# Nanobody edits against a HalOD1 output domain-containing protein

The starting design was a 116-residue nanobody (VHH) whose three binding loops are called CDR1, CDR2 and CDR3. Its target was a HalOD1 output domain-containing protein from Halegenticoccus soli, possibly one domain of the full protein.

Target sequence: MTTEETPRESDPSRYRLRPFELPSEGVYFAVAAAKNCSPLELQPLDVAIDPDALDALFRSDRGAEALRLTFRYCGREVVVSPDEIRVCDRRAAEPEPVDD

Starting design: EVQLVESGGGLVQAGGSLGLSCSASGLIVSRSSMGWYRQAPGKQREFVARIYRIGIREYADTVKGRFTISRDNAKNTVYLQMNSLKPEDTAVYYCSSSGRDRRKYWGQGTLVTVSS

Structure prediction before any mutation:
């Protein structure tokens, strides 16, 4: 699976999600990297989204390669796809994503 | 190939404590997300606790402050310490892991009965 556009240099962190990694685990890594902190310092993911539900949506046996899920966590907009997690800081002003 | 074997279940009085163990083979506990789920008779299996590969721990609201998940990487084992047990905690407890291709593996379960 490939993305259709190149990320901006000052834009969101992108975390490559390997097939053997859980999306919920990847969210912790991606958000921690974007905030320059340890994943252990983050609030539990379950305050933002059910981690089992998130992981079930992206099981490798689904074949839904265009699936995208967006939610807010730790003050960031998080976008999960089958092979990538993007983390954006969109809480200031009302930004409009170009590729939405 | 992946096997998860729970142990430590039994009968305990309300207010008591019980420790469960889950021995794993065919996977490396420190490189996997490990969890505990439970199923009471006539109910759906529900999440209890999870420990991610990186050490983050999560708990169901019904057990927070009473249950603790941990692991011993040298023994390739995951534990669930259950304190302040209530009759509502009576269930078969299952160890689980998420392995390659995000497949979930399950143990056979160990029965915990909490008497009033």
């Amino acid at each position: 699976m490939t993305t259709e556009e190149t990320p901006r240099e000052s834009d969101p962190s992108r975390y490559r999600l390997r097939p053997f990694e859980l999306p919920s685990e990847g969210v912790y890594f991606a958000v921690a990297a974007a905030k320059n902190c340890s994943p252990l310092e983050l609030q539990p993911l379950d305050v933002a989204i059910d981690p089992d539900a998130l992981d079930a949506l992206f099981r490798s046996d689904r074949g839904a390669e265009a699936l995208r899920l967006t939610f807010r966590y730790c003050g960031r907009e998080v976008v999960v796809s089958p092979d990538e997690i993007r983390v954006c800081d969109r809480r200031a002003a009302e930004p409009e994503p170009v590729d939405d | 190939e992946v096997q998860l074997v729970e142990s430590g279940g039994g009968l305990v009085q309300a207010g008591g404590s019980l420790g469960l163990s889950c021995s794993a083979s065919g996977l490396i506990v420190s490189r996997s997300s490990m969890g505990w789920y439970r199923q009471a008779p006539g109910k759906q299996r529900e999440f209890v606790a999870r420990i991610y590969r990186i050490g983050i721990r999560e708990y169901a609201d019904t057990v927070k402050g009473r249950f603790t998940i941990s692991r011993d990487n040298a023994k390739n084992t995951v534990y669930l310490q259950m304190n302040s047990l209530k009759p509502e905690d009576t269930a078969v407890y299952y160890c689980s892991s998420s392995g390659r291709d995000r497949r979930k593996y399950w143990g056979q379960g160990t029965l915990v009965t909490v008497s009033s």

Residues are numbered sequentially along each chain, not by an antibody scheme. All structures and binding changes were predicted by a model, and none was measured.

The binder's CDR2 lay against the target's helical residues Ser24, Glu25, Tyr28, Phe29, Pro39 and Leu40, while CDR3 reached the target loop from Arg18 to Leu22. The target's Asp52 formed salt bridges with binder Arg50 and Lys104 and a hydrogen bond with framework Tyr37.

## 1. Y52F and S98F

Binder Tyr52 in CDR2 had hydrogen-bonded to target Ser24 and packed against Ser24, Glu25 and Tyr28; Ser98 in CDR3 had rested on target Leu22. The mutant ranked far lower than the start, and the model could not place it reliably. The lost hydroxyl or the added bulk at position 98 could have been responsible.

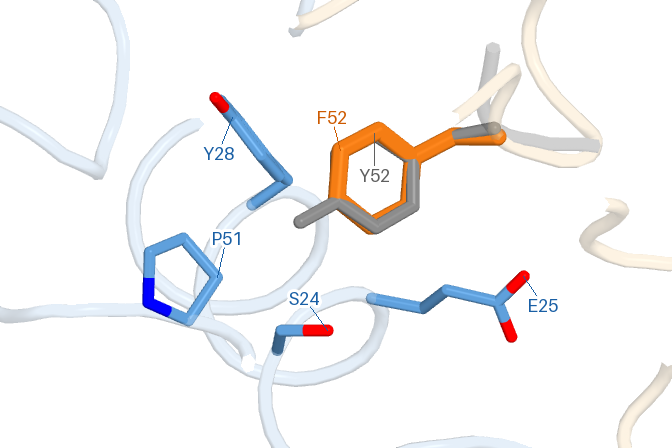
Y52F beside target Ser24, Glu25, Tyr28 and Pro51, with the old side chain gray, the new one orange and target residues blue. Only one of the repeated predictions is pictured each time, with dashes for its possible hydrogen bonds; only those that persist from model to model count as bonds in the text.

## 2. R100W and R102H

In CDR3, Arg100 had grazed target Phe20. Arg102 had hydrogen-bonded to the backbone of target Arg18, Pro19, Glu21 and Phe58 and packed against Leu22 and Pro23. The predicted effect was strongly negative, and no dependable pose emerged. Histidine probably could not span those backbone groups, though the bulky tryptophan may also have interfered.

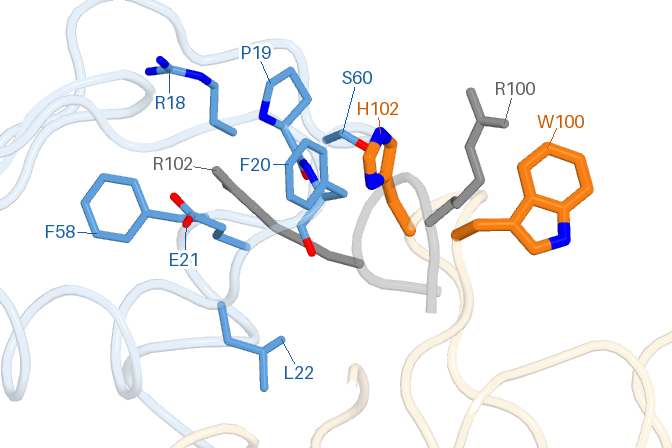
R102H and R100W, laid onto the earlier pose, near target Arg18 to Leu22 and Phe58.

## 3. R102I

This edit alone replaced Arg102, with its hydrogen bonds to the target backbone. The mutant ranked about level with the start and was not kept. It docked differently, with Ile102 against target Glu25, Tyr28, Phe29, Pro39 and Leu40. That largely hydrophobic patch may have compensated for the lost bonds.

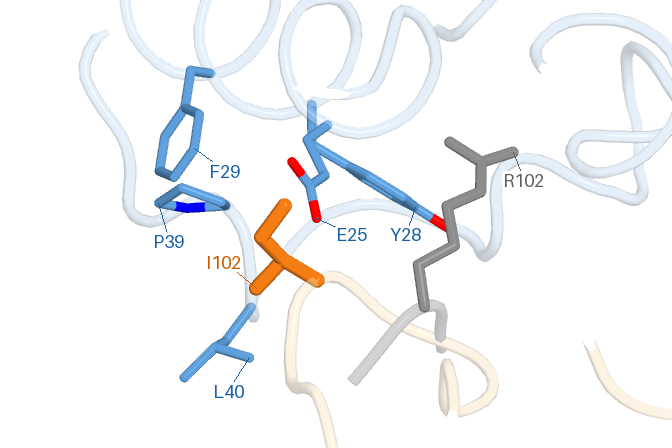
R102I with target Glu25, Tyr28, Phe29, Pro39 and Leu40, the old binder laid onto the new pose.

## 4. R53D and I54L

In CDR2, Arg53 had formed salt bridges with target Glu21 and Glu25, and Ile54 had packed against target Phe29. By the model, the mutant was much less likely to bind, and its placement was uncertain. Aspartate facing two glutamates would plausibly be repelled, although the leucine was not tested separately.

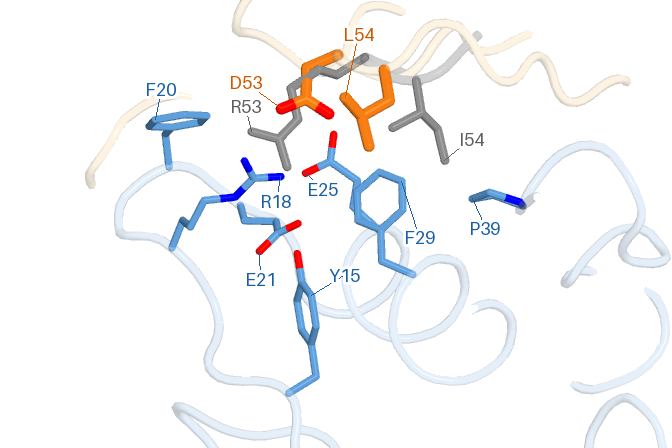
R53D and I54L near target Glu21, Glu25 and Phe29.

## 5. E58L and K104N

Glu58 in CDR2 had hydrogen-bonded to and packed against target Tyr28, while Lys104 in CDR3 had paired with target Asp52. The mutant fell far down the ranking, without a trustworthy pose. Leucine's side chain cannot hydrogen-bond and asparagine lacks charge, so either loss could have mattered.

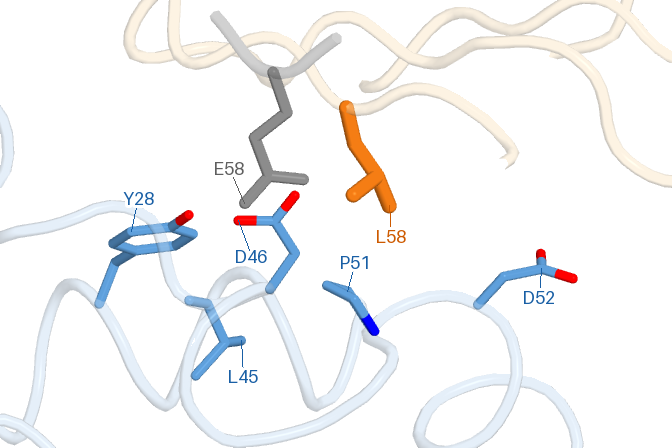
E58L near target Tyr28, Leu45 and Asp46.

## 6. D101E

Asp101 in CDR3 had only brushed target Ser60. The predicted effect was neutral, and the start remained the running best. Glu101 lightly touched target Pro19, Ser60 and Asp61. Binder Arg100 gained contacts with target Leu17 and Arg18, while Arg102 lost those with Glu21, Leu22 and Pro23, changes that may have cancelled out.

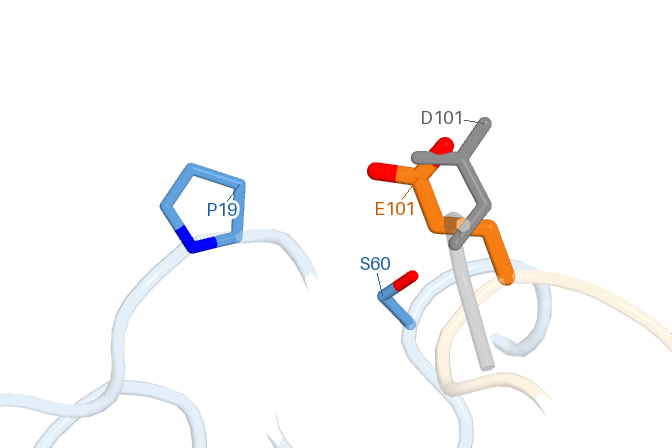
D101E beside target Pro19 and Ser60.

## 7. I56V and R102L

Ile56 in CDR2 had packed against target Tyr28, Pro39 and Leu40, and Arg102 had bonded to the target backbone. The mutant was much less likely to bind, by the model, which found no reliable arrangement. Losing the arginine's bonds may have contributed, but the neutral R102I showed that this loss need not be costly.

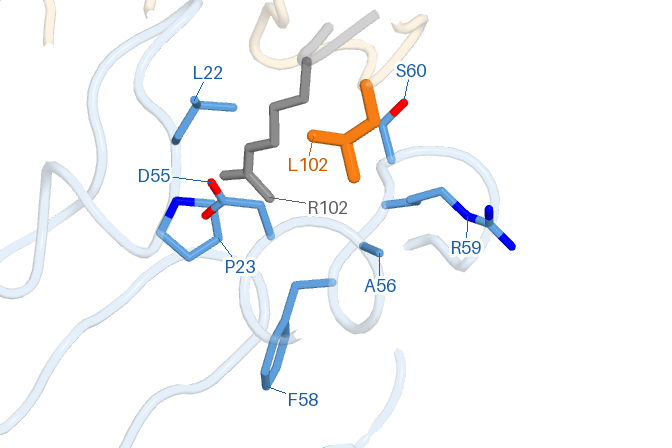
R102L near target Leu22, Pro23 and Phe58.

## 8. R102V

Valine replaced Arg102, which had lain against target Leu22 and Pro23 while bonding to nearby backbone. The ranking was essentially unchanged, and the edit was not kept. The binder again docked differently, with Val102 on target Tyr28, Phe29, Pro39 and Leu40, suggesting that this patch attracted hydrophobic side chains.

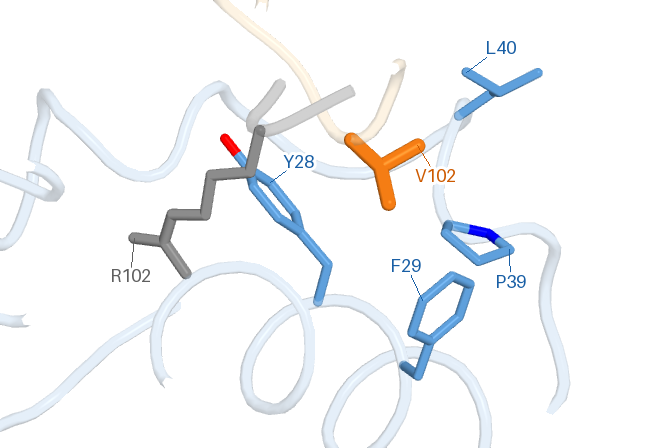
R102V with target Tyr28, Phe29, Pro39 and Leu40, the old binder laid onto the new pose.

## 9. G99R and D101R

In CDR3, Gly99 had made no lasting target contact, and Asp101 had skimmed target Ser60. The mutant ranked about the same as the start and was set aside. Arg99 grazed target Phe20 and Leu22, while Arg101 paired with target Asp83 and hydrogen-bonded to the Pro82 backbone. Binder Arg100 gained contacts too, but Arg102 lost its hold on target Glu21 to Pro23, perhaps offsetting the gains.

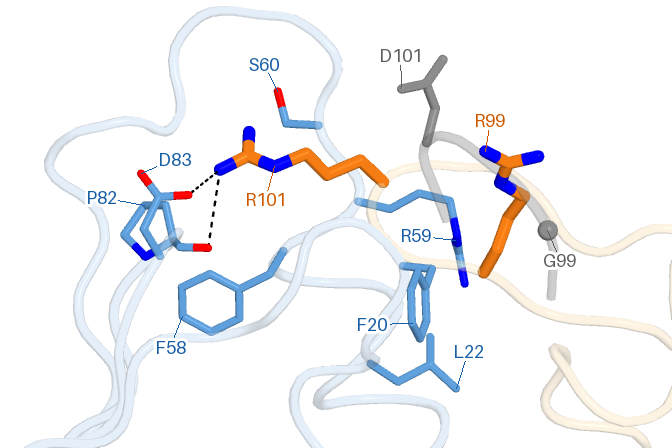
D101R and G99R with target Phe20, Leu22, Pro82 and Asp83, the old binder laid onto the new pose.

## 10. S33K

Ser33 in CDR1 had made only slight contact with target Leu22. The predicted effect was positive, and this mutant became the running best. Lys33 packed against Leu22 and formed salt bridges with target Asp52 and Asp55. Its long, positively tipped side chain probably suited a hydrophobic residue beside an acidic pair. Elsewhere, binder Arg50 gained a salt bridge with target Asp46, and binder Tyr52 lost its hydrogen bond to Ser24.

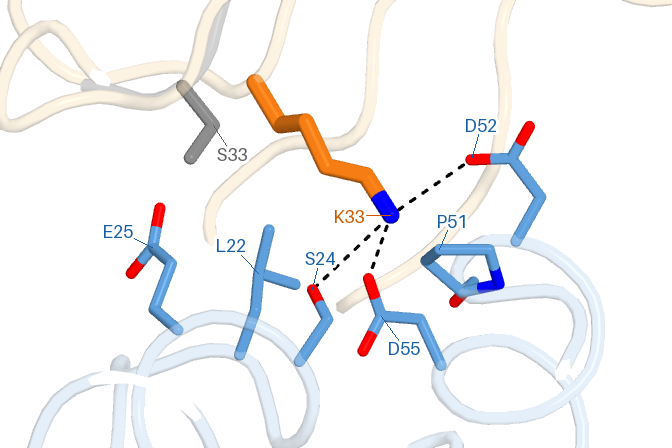
S33K with target Leu22, Asp52 and Asp55.

## 11. R53T and I56V

Binder Arg53 had paired with target Glu21 and Glu25 but also lay near the like-charged Arg18. Ile56 had contacted target Tyr28, Pro39 and Leu40. The mutant ranked higher, and both edits joined S33K in the running best. Thr53 hydrogen-bonded to Glu25 through both backbone and side chain. Val56 retained Tyr28 and Leu40, and binder Ile54 gained packing on Tyr28. Relieved repulsion or a closer CDR2 fit may have helped, though neither edit was isolated.

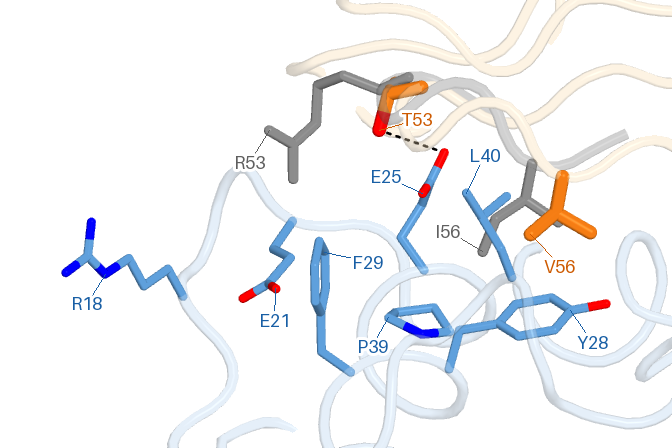
R53T and I56V with target Arg18, Glu25, Tyr28 and Leu40.

## 12. Y52L and Y59W

In CDR2, Tyr52 had packed against target Ser24, Glu25, Tyr28 and Pro51, whereas Tyr59 had scarcely reached target Asp46. The mutant ranked well below the running best and could not be placed with confidence. Losing the well-packed ring at position 52 seemed the likelier cause, but the tryptophan could not be excluded.

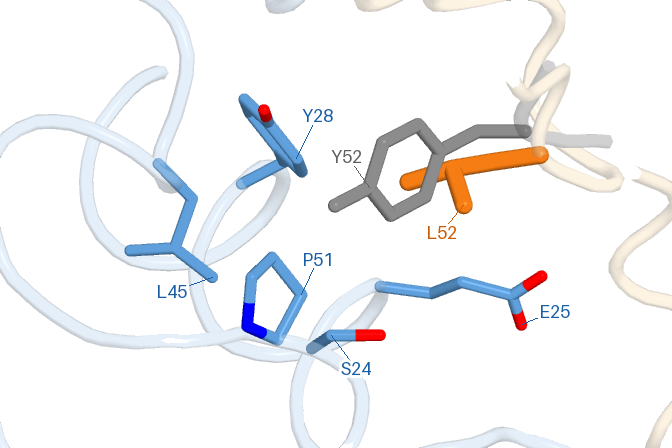
Y52L near target Ser24, Glu25, Tyr28 and Pro51.

## 13. Y52V

Here the only edit replaced binder Tyr52, the ring lying against target Ser24, Glu25, Tyr28 and Pro51. The predicted effect was large and negative, with no reliable pose. This isolated the importance of position 52: valine was probably too small to cover the same surface.

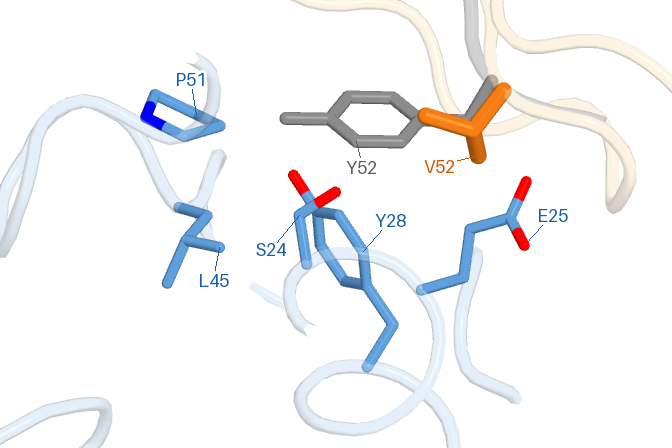
Y52V near target Ser24, Glu25, Tyr28 and Pro51.

## 14. I28T and Y52R

Binder Ile28 in CDR1 had no persistent target contact, while Tyr52 had packed against target Ser24, Glu25, Tyr28 and Pro51. By the model, binding became far less likely, and the pose was unresolved. Despite the nearby glutamate, flexible arginine may have been a poor substitute for the ring; an indirect effect of I28T remained possible.

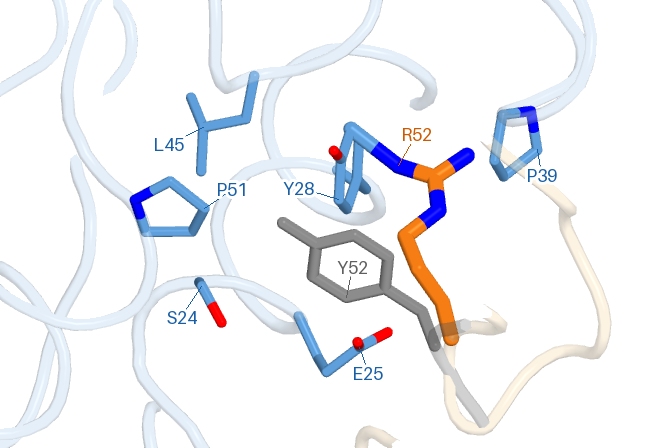
Y52R near target Ser24, Glu25, Tyr28 and Pro51.

## 15. G99R and K104R

In CDR3, Gly99 had lightly touched target Phe20 and Leu22, and Lys104 had paired with target Asp52. The mutant was more likely to bind, by the model, and became the running best. Arg99 packed against Phe20, and Arg104 preserved the salt bridge. Binder Arg100 gained a backbone-to-backbone hydrogen bond with Phe20 and packing on Glu21 and Leu22, while Ser98 and Arg102 lost contacts. CDR3 may have settled better against the target loop, but G99R had also appeared in a neutral mutant, and neither edit could be credited alone.

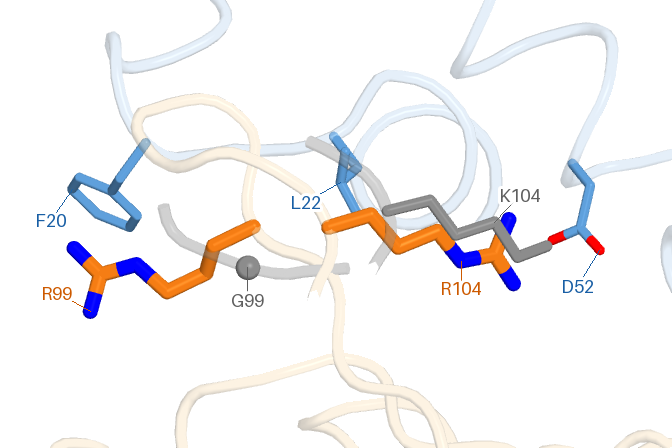
K104R and G99R with target Phe20, Leu22 and Asp52.

## 16. Y52L and V56P

Binder Tyr52 had packed against target Ser24, Glu25 and Tyr28, and Val56 against Tyr28, Pro39 and Leu40. The predicted effect was sharply negative. Leu52 touched the same residues as the tyrosine, but Pro56 retained only Tyr28, and binder Ile54 lost its contact with that residue. Proline may have distorted CDR2, and leucine may have filled the tyrosine's space less well.

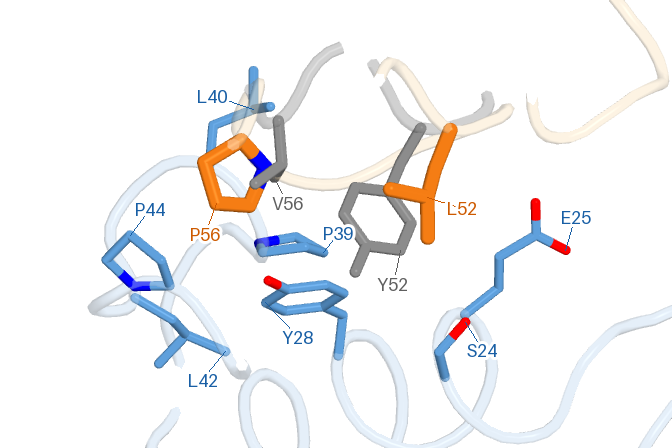
Y52L and V56P with target Ser24, Glu25, Tyr28, Pro39 and Leu40.

## 17. R50S and E58Y

In CDR2, Arg50 had packed against target Pro51 and paired with Asp52. Glu58 had hydrogen-bonded to target Tyr28 and the backbone of Leu45 and Asp46, despite sharing the aspartate's charge. The mutant ranked much lower. Ser50 made no lasting contact, and Tyr58 merely packed against Asp46. The lost polar bonds probably outweighed both the relieved repulsion and a new salt bridge between binder Arg100 and target Asp83.

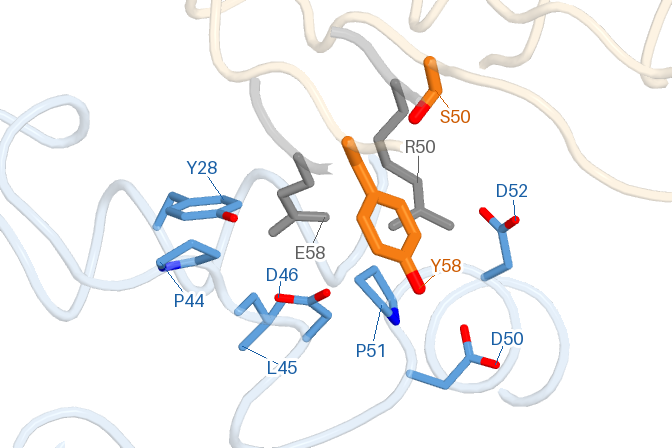
E58Y and R50S with target Tyr28, Leu45, Asp46, Pro51 and Asp52.

## 18. R102F

In the running best, binder Arg102 had only glancing contact with target Arg59. Its replacement made the mutant far less likely to bind, by the model. The binder docked differently, with Phe102 on target Tyr28, Phe29, Pro39 and Leu40. Isoleucine and valine had reached the same patch without penalty in the starting design, so the switch may now have sacrificed a better interface, or the ring may have fitted less well.

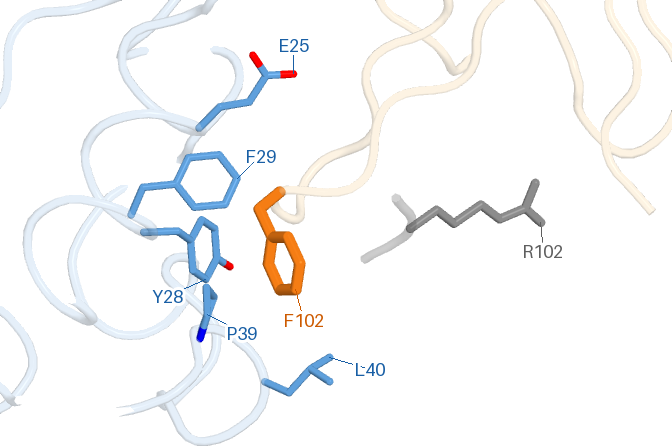
R102F with target Tyr28, Phe29, Pro39 and Leu40, the old binder laid onto the new pose.

## The final design and what the target wants

The overall best was mutant 15, carrying S33K, R53T, I56V, G99R and K104R. It ranked far higher than the start, with a confidently predicted interface.

Final design: EVQLVESGGGLVQAGGSLGLSCSASGLIVSRSKMGWYRQAPGKQREFVARIYTIGVREYADTVKGRFTISRDNAKNTVYLQMNSLKPEDTAVYYCSSSRRDRRRYWGQGTLVTVSS

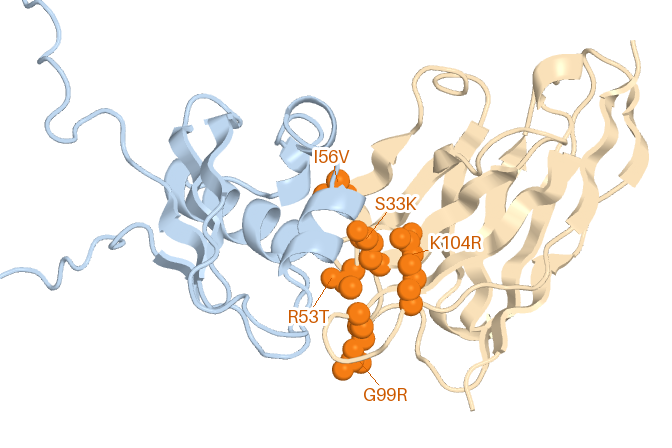
The final complex, with the target pale blue, the binder pale orange and side chains that differ from the start as orange spheres.

The predictions favored positive charge around the target's Asp52 and Asp55. Binder Lys33, the only edit to help in isolation, reached both, while Arg50, Arg104 and Tyr37 also engaged Asp52.

In CDR2, they favored tyrosine at position 52, small polar Thr53 against target Glu25, and branched hydrophobic side chains at 54 and 56 over target Tyr28, Phe29, Pro39 and Leu40. Binder Glu58 supplied hydrogen bonds to target Tyr28 and the Leu45 and Asp46 backbone. In CDR3, Arg99, Arg100 and Asp101 gathered around target Phe20, with Arg100 also bonding to the target backbone.

The predictions argued against replacing binder Tyr52, since every mutant that did so ranked far lower. Hydrophobic residues at 102 brought no gain and tended to move the binder. On the weaker evidence of paired edits, the model also disfavored aspartate at 53, proline at 56, and removing the charged side chains at 50, 58 and 104.